# Substitutions in a minibinder against the lineage-specific thermal regulator protein

The target was the lineage-specific thermal regulator protein from Mycoplasmatota.

Target sequence: MRNQVIENLSIELKRGVQIIAVLTFLKEPQYGYSLLSILEKNDVNIESGTLYPLLRRLESQGLLTSSWDTNESRPRKFYVLNKEGIETLEELIEIWVSMQENMNRIILGGNKNE

Starting binder sequence: SRERIERLIRRLRRIYARLEDRNEEFRAIARMFIDGFEEVLRTGEDGEELIKNAIELIAYVEEFEGKDNAEEVFREFLN

Predicted complex (target, then binder):
């Protein structure tokens, strides 16, 4: 089915964008629910069934920390990048910028005379 | 919905019952969720944020117990 092929390929295309966006917003403490809302507002569509396993994996890899906030009557878990997570994000952004430049050359046919 | 919240309460009570004294922090958090959901049922207020936060606790505790069910838990309660 053509629409399903495009949908599946779009998911693959967008995965790197999702990871970088998640890490970027986690430079500041975020509750998981707030993070879903911020991502959706920025057109980075990720389901909660995908986001929360990603957060667990990032924590187990030592890139973020989490803690339960029980100062209010209803608990919330917040997440934030640690130092290693920030350094990893900076490297991923450099890789992303380089990939974007390379892909622009491929897609645009190298119109630049440099 | 009401039925979804009632299922979450039951699961949180089972978690509360099996998290013994050495896990007092998570037992307290589970009780706070149960109390919050009982308030949601009583008032009719929107419970979606509370549901998502409670699912994070359930997924965390069950992963610690060796279960690999986080995506299924989110799918079950966020339908």
């Amino acid at each position: 089915m053509r629409n399903q092929v495009i949908e599946n390929l779009s998911i693959e295309l967008k995965r790197g964008v999702q990871i970088i966006a998640v890490l970027t917003f986690l430079k500041e403490p975020q509750y998981g629910y707030s993070l879903l809302s911020i991502l959706e507002k920025n057109d980075v569509n990720i389901e909660s069934g995908t986001l929360y396993p990603l957060l667990r994996r990032l924590e187990s890899q030592g890139l973020l920390t989490s803690s339960w906030d029980t100062n209010e009557s209803r608990p919330r878990k917040f997440y934030v990048l640690n130092k290693e997570g920030i350094e990893t994000l900076e490297e991923l952004i450099e890789i992303w910028v380089s990939m974007q430049e390379n892909m622009n050359r491929i897609i645009l046919g190298g119109n630049k005379n440099e | 919905s009401r039925e979804r919240i009632e299922r979450l309460i039951r699961r949180l009570r089972r978690i509360y019952a099996r998290l013994e004294d050495r896990n007092e922090e998570f037992r307290a958090i589970a009780r706070m969720f149960i109390d919050g959901f009982e308030e949601v049922l009583r008032t009719g207020e929107d419970g979606e944020e509370l549901i998502k936060n409670a699912i994070e606790l359930i997924a965390y505790v069950e992963e610690f117990e060796g279960k690999d069910n986080a995506e299924e838990v989110f799918r079950e309660f966020l339908n």

Every structure and every verdict on binding here came from computation, and none was measured in an experiment.

## Acidic residues around the interface

The first design carried E49Y, in binder helix 3, where the glutamate had rested against target Y33 and formed a salt bridge with target R76. Scoring E49Y suggested poorer predicted binding, so the starting sequence remained the baseline, the best design so far. The tyrosine touched the same target residues but could not form the salt bridge. Aromatic packing was apparently a poor exchange for the charge pair.

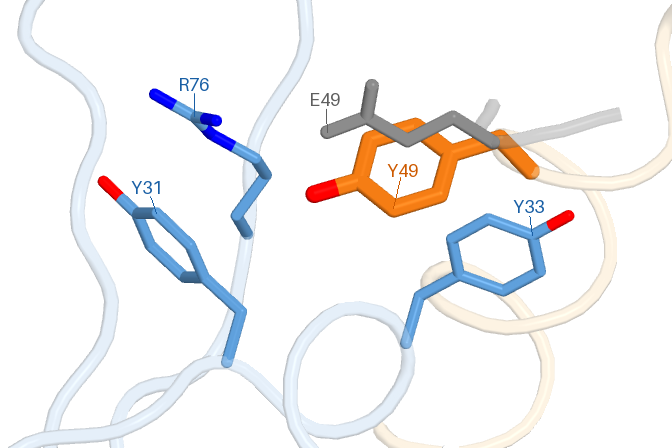
E49Y, with the old side chain in gray, the new one in orange and target Y31, Y33 and R76 in blue. Here and below, any dashes link polar atoms that lie close in one sampled model; the text goes by what most predictions agree on, which may be fewer bonds.

In helix 4, binder E71 only grazed target P53. Consider E71D, which tended to leave predicted binding alone and was not kept. The shorter aspartate retained the charge and the marginal contact, so the target probably saw little difference.

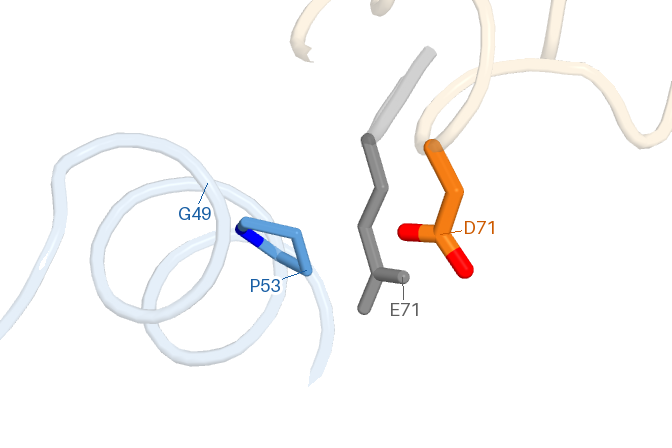
E71D beside target G49 and P53.

E45R+A59E replaced a binder loop glutamate that paired with target R74 and a helix 3 alanine that brushed target R56. Seemingly, this variant's predicted affinity was far lower than the baseline's, and it was dropped. It could not be placed reliably on the target. Repulsion between the new arginine and target R74 was a plausible cause, but neither substitution was tried alone.

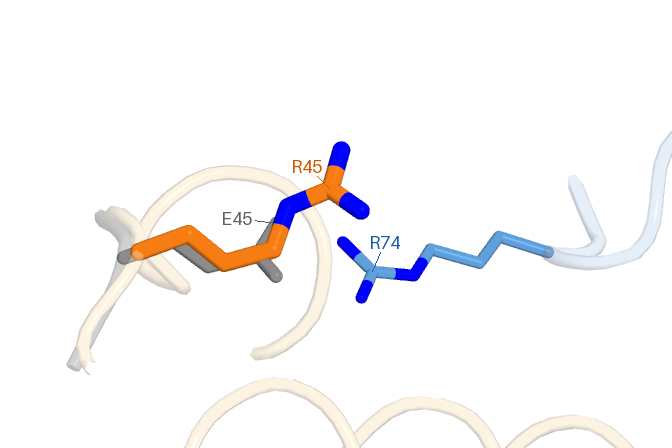
E45R near target R74, with the variant laid onto the earlier design's pose.

## Packing around target W68, P75 and Y33

F33A removed a ring from binder helix 2 that had lain against target W68 and P75. Scoring it suggested much poorer binding in the model, and the phenylalanine stayed. No dependable bound arrangement emerged. Tryptophan and proline offer broad nonpolar faces that suit an aromatic partner, and alanine was probably too small to cover them.

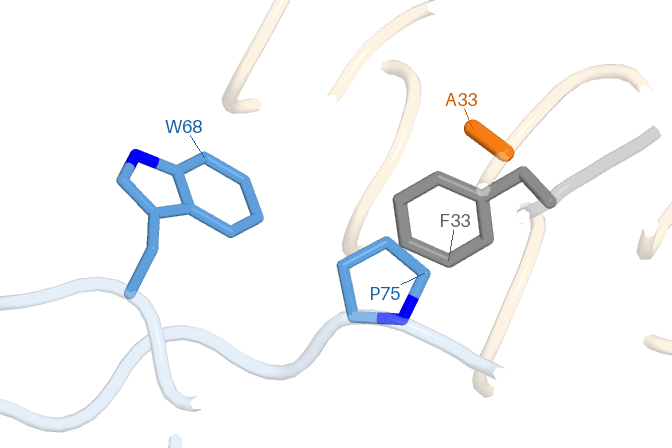
F33A with target W68 and P75.

In helix 3, binder L50 leaned on target R74, while binder E56 touched target Y52, W68, K77 and Y79 and hydrogen-bonded to the last. Consider L50W+E56T, which worsened predicted binding sharply and was discarded. The binder's position became uncertain. Tryptophan may have crowded its site, or the short, branched threonine may have failed to reach target Y79, but the effects could not be separated.

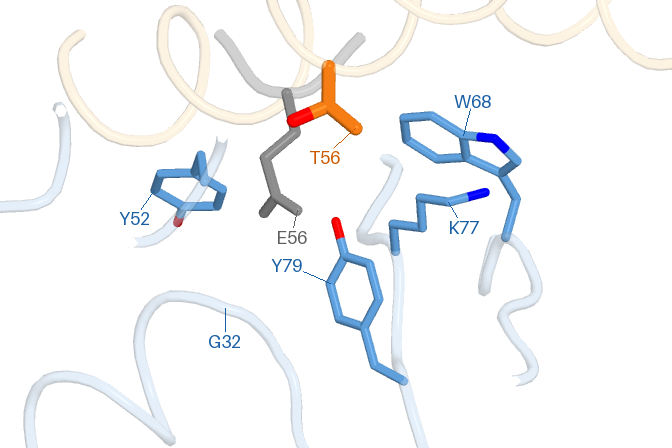
E56T among target G32, Y52, W68, K77 and Y79.

L50K+N53G changed the same leucine beside target R74, along with an asparagine that lay against target R76. The variant's computed affinity appeared far below the baseline's, and it too was set aside. Again there was no trustworthy complex to inspect. Lysine would bring positive charge near an arginine, and glycine tends to destabilize helices, so either could have contributed.

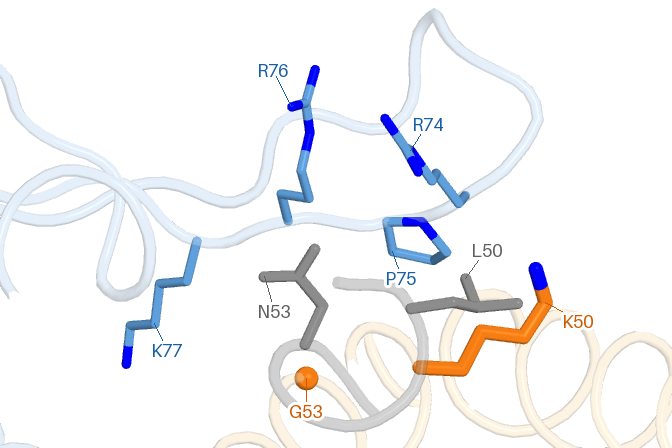
L50K+N53G with target R74, P75, R76 and K77.

K52H replaced a helix 3 lysine that ran along target Y33 and L36. Scoring K52H suggested better predicted binding, and this design became the baseline. The histidine kept the contact with target Y33 and exchanged target L36 for target Y52. A compact, mostly neutral ring may have suited these tyrosines better than a flexible, charged chain.

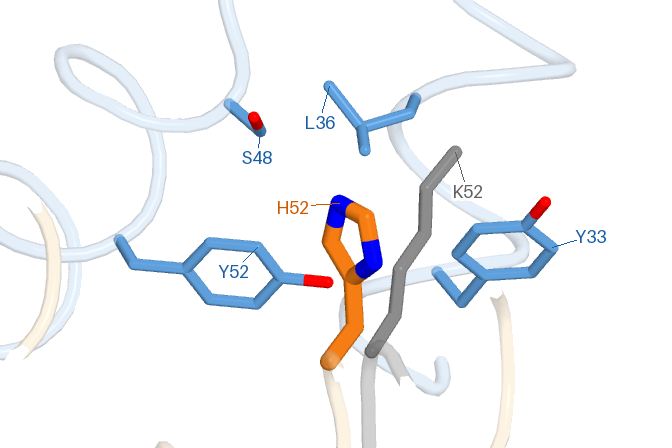
K52H with target Y33, L36, S48 and Y52.

One position along, binder N53 sat against target R76. Consider N53H, which left predicted binding about level with the new baseline and was not adopted. Histidine preserved that contact, while binder H52 gained a hydrogen bond to target Y52 and binder E56 gained contact with target K77. Asparagine itself thus seemed dispensable, provided a suitable side chain took its place.

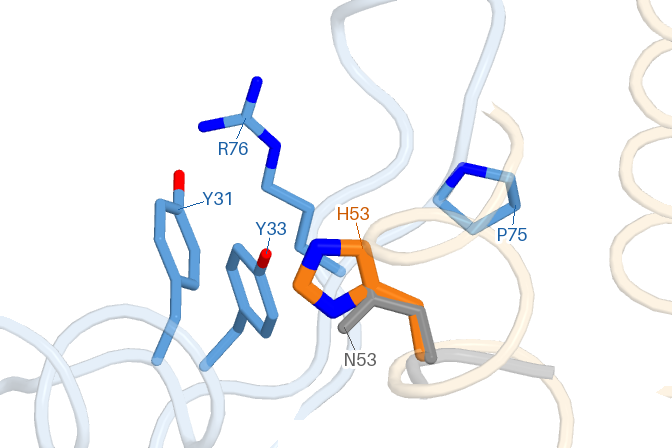
N53H near target Y31, Y33, P75 and R76.

## Partners for target R56 and R74

A70E replaced a helix 4 alanine in contact with target R56. Seemingly, the variant's predicted affinity was about the same as the baseline's, so alanine stayed. The glutamate touched target P53 and R56 and formed a salt bridge with the arginine, but binder E56 lost its packing against target Y79. That loss, or the cost of drawing charges out of water, may have offset the new pair.

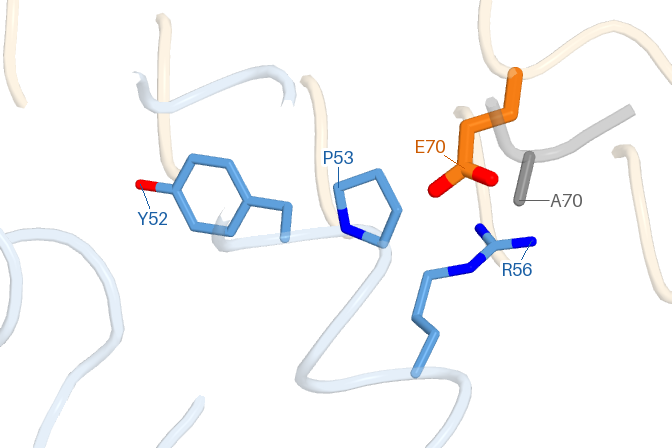
A70E beside target Y52, P53 and R56.

G36Q added a side chain in helix 2, where glycine had scarcely reached target R74. Scoring G36Q suggested essentially unchanged binding in the model, and it was not carried forward. Glutamine lay against target S73 and R74 and hydrogen-bonded to the latter. However, binder E39 lost its salt bridge to that arginine and binder A70 lost contact with target R56, so the design probably just traded interactions.

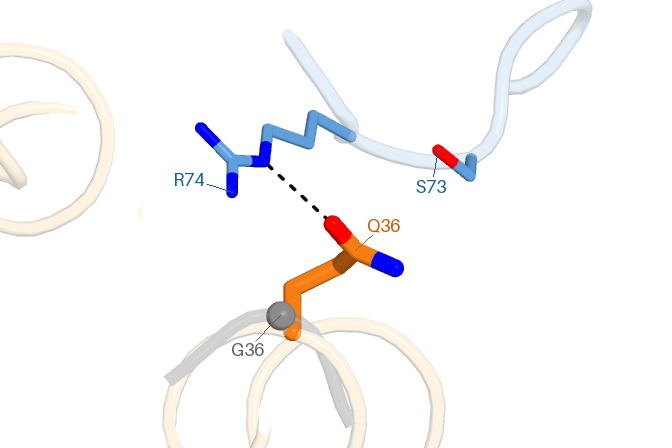
G36Q with target S73 and R74.

## The target's strands and their surroundings

Binder E56 contacted target Y52, W68 and Y79, and its helix 3 neighbor L57 also met target W68. Consider E56N+L57F, which tended to leave predicted binding alone and did not replace the baseline. Asparagine packed only against target Y52 but kept the hydrogen bond to target Y79. Phenylalanine stayed on target W68, and binder H52 gained a hydrogen bond to target S48. In this combination at least, binder position 56 did not appear to need a charge.

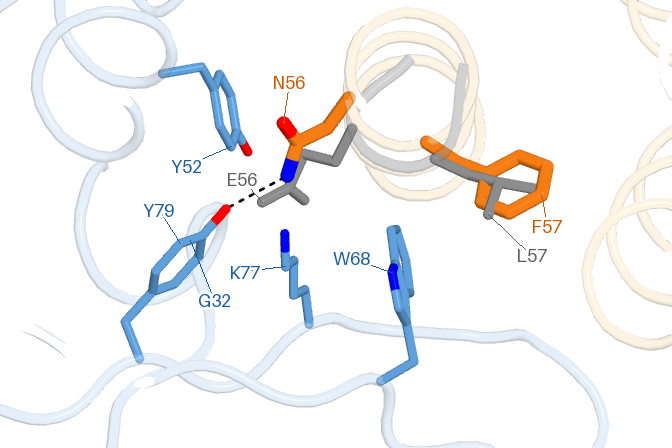
E56N+L57F among target G32, Y52, W68, K77 and Y79.

E25R+I55A altered residues in helices 2 and 3, neither in consistent contact with the target. Seemingly, this variant's predicted affinity was higher, and both substitutions joined K52H in the baseline. Binder R25 hydrogen-bonded to the backbone of target W68, and binder F26 settled against the same tryptophan, while binder A55 made no lasting contact. The arginine offered the more visible explanation, but an indirect effect of the alanine could not be excluded.

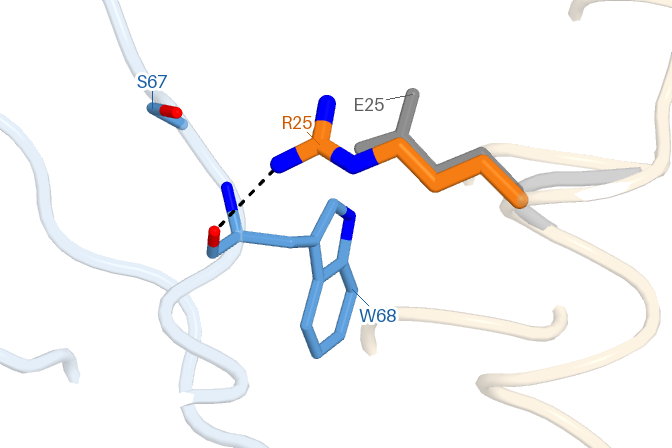
E25R with target S67 and W68.

Y60R replaced a helix 3 tyrosine that lightly touched target K77. Scoring Y60R suggested far poorer predicted binding, and it was rejected. The arginine found no stable partner. Binder E49 engaged target R76 and binder E56 met target K77, but binder F26 left target W68 and binder N53 lost a hydrogen bond to the backbone of target P75. Positive charge was probably unwelcome so near target K77 and R56.

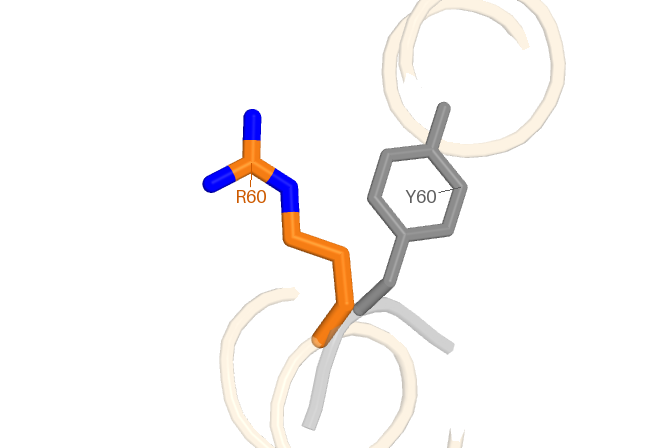
Y60R, with the old binder laid onto the new pose and no target residue close enough to draw.

Binder E56 still lay against target Y52, W68 and Y79, with its hydrogen bond to Y79 intact. Consider E56W, which tended to worsen predicted binding and was not kept. Tryptophan additionally reached target G32 and L55, but the hydrogen bond vanished, as did contacts made by binder F26, N53 and A70. The bulky ring may have gained local packing at the expense of the wider fit.

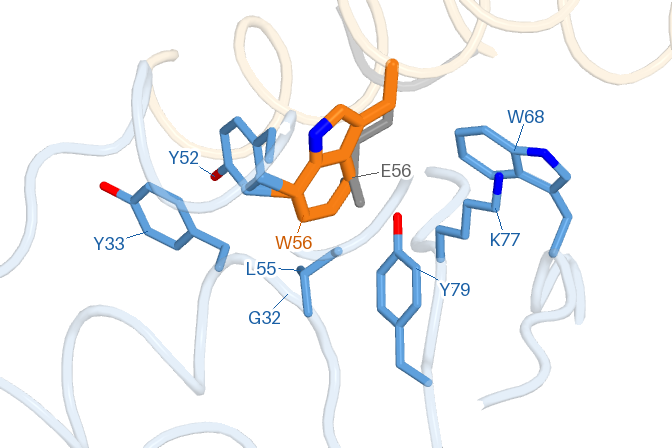
E56W among target G32, Y33, Y52, L55, W68, K77 and Y79.

In helix 2, M32R+F37L changed a methionine resting on target loop residues T70, S73 and P75, and a phenylalanine without regular target contact. The variant's modelled affinity appeared much lower, and the baseline stood. Arginine hydrogen-bonded to the backbone of target T70, E72 and S73, and the binder shifted. Binder R25, F26 and I29 lost their hold on target W68, although binder N53 and F77 moved against it and binder E56 paired with target K77. Either the arginine's pull on the loop or altered packing within the binder could have caused the shift.

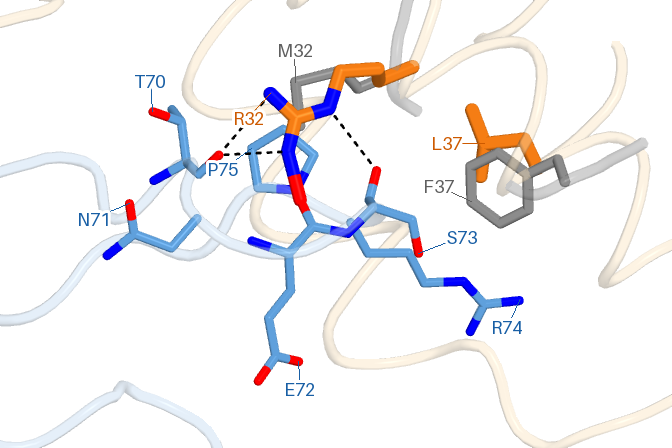
M32R+F37L with target T70, N71, E72, S73, R74 and P75.

E39N+E63A removed acids from helices 2 and 3 that formed salt bridges with target R74 and R56, respectively. Scoring the pair suggested unchanged predicted binding, and the glutamates were retained. The replacements only skimmed those arginines, while binder H52 gained a hydrogen bond to target Y52. These salt bridges may have contributed little, as is common where water competes for the charges.

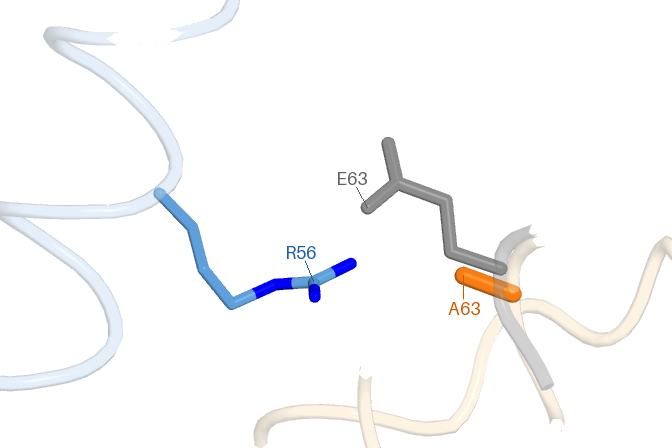
E63A beside target R56.

Binder Y60 still made only glancing contact with target K77. Consider Y60D, which improved predicted binding and entered the baseline. Aspartate formed salt bridges with target R56 and K77 and a hydrogen bond to target W68, and the backbone of binder A59 also hydrogen-bonded to target R56. Binder F26 and N53 lost contacts. Read alongside Y60R, this suggested that the basic patch favored a short, negatively charged partner.

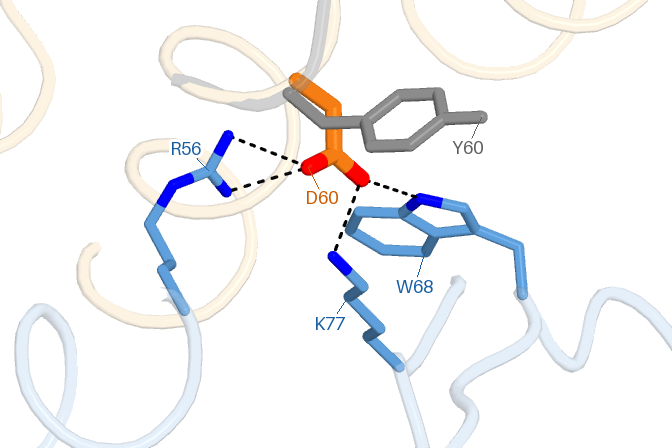
Y60D with target R56, W68 and K77.

## Binder helix 2 and the loop before it

D21R reversed the charge of a binder loop residue with no persistent target contact. Seemingly, the variant's predicted affinity matched the baseline's, and it was not retained. Arginine found no partner either, probably because the position lay too far from the target for its charge to matter.

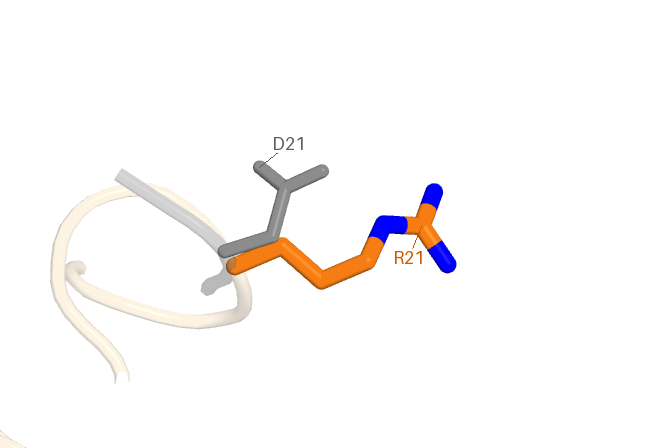
D21R, with no target residue near enough to be drawn.

M32K replaced the helix 2 methionine lying on target T70, S73 and P75. Scoring M32K suggested little change in predicted binding, so methionine remained. Lysine kept the contact with target P75 and hydrogen-bonded to the backbone of target T70, its long chain perhaps standing in for methionine's. Positive charge alone at this position therefore seemed unlikely to explain the M32R+F37L result.

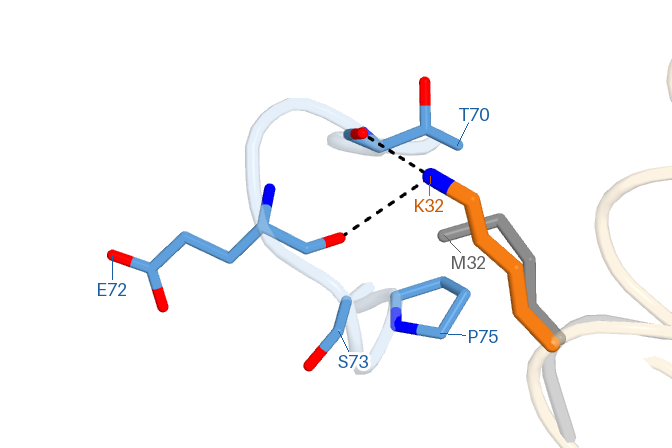
M32K with target T70, E72, S73 and P75.

## The whole interface

The best design carried E25R+K52H+I55A+Y60D. It ranked far above the start in predicted binding, and its interface was modelled with confidence.

Final binder sequence: SRERIERLIRRLRRIYARLEDRNERFRAIARMFIDGFEEVLRTGEDGEELIHNAAELIADVEEFEGKDNAEEVFREFLN

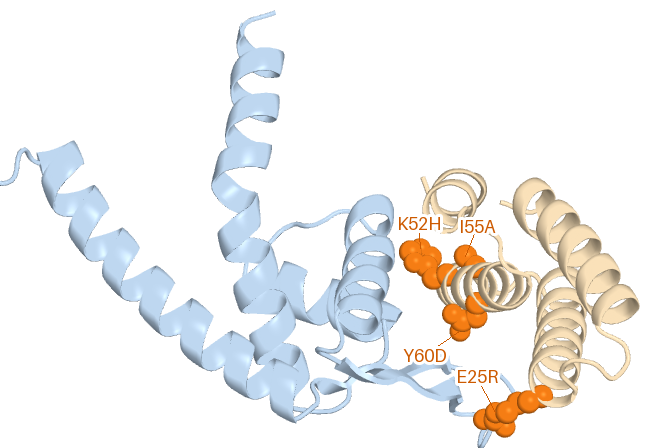
The final complex, with the target in pale blue, the binder in pale orange and side chains that differ from the start as orange spheres.

The predictions favored nonpolar cover for the target's W68 and P75 surface, supplied by binder I29, M32, F33 and L57, with the clearest evidence for the large ring of F33. They also favored histidine at binder position 52, against target Y33 and Y52, and aspartate at binder position 60, between target R56 and K77. Binder position 56 seemed best served by a polar side chain able to hydrogen-bond to target Y79, and position 49 by glutamate over tyrosine. Binder R25, which reached the target backbone, was supported only together with I55A.

The predictions disfavored alanine at binder position 33, tryptophan at 56 and arginine at 60. Paired substitutions also argued for caution with E45R+A59E, M32R+F37L and replacements of binder L50, though no single substitution could be blamed. Extra contacts at binder positions 36 and 70 brought no computed gain, so a new interaction was best judged alongside whatever it displaced.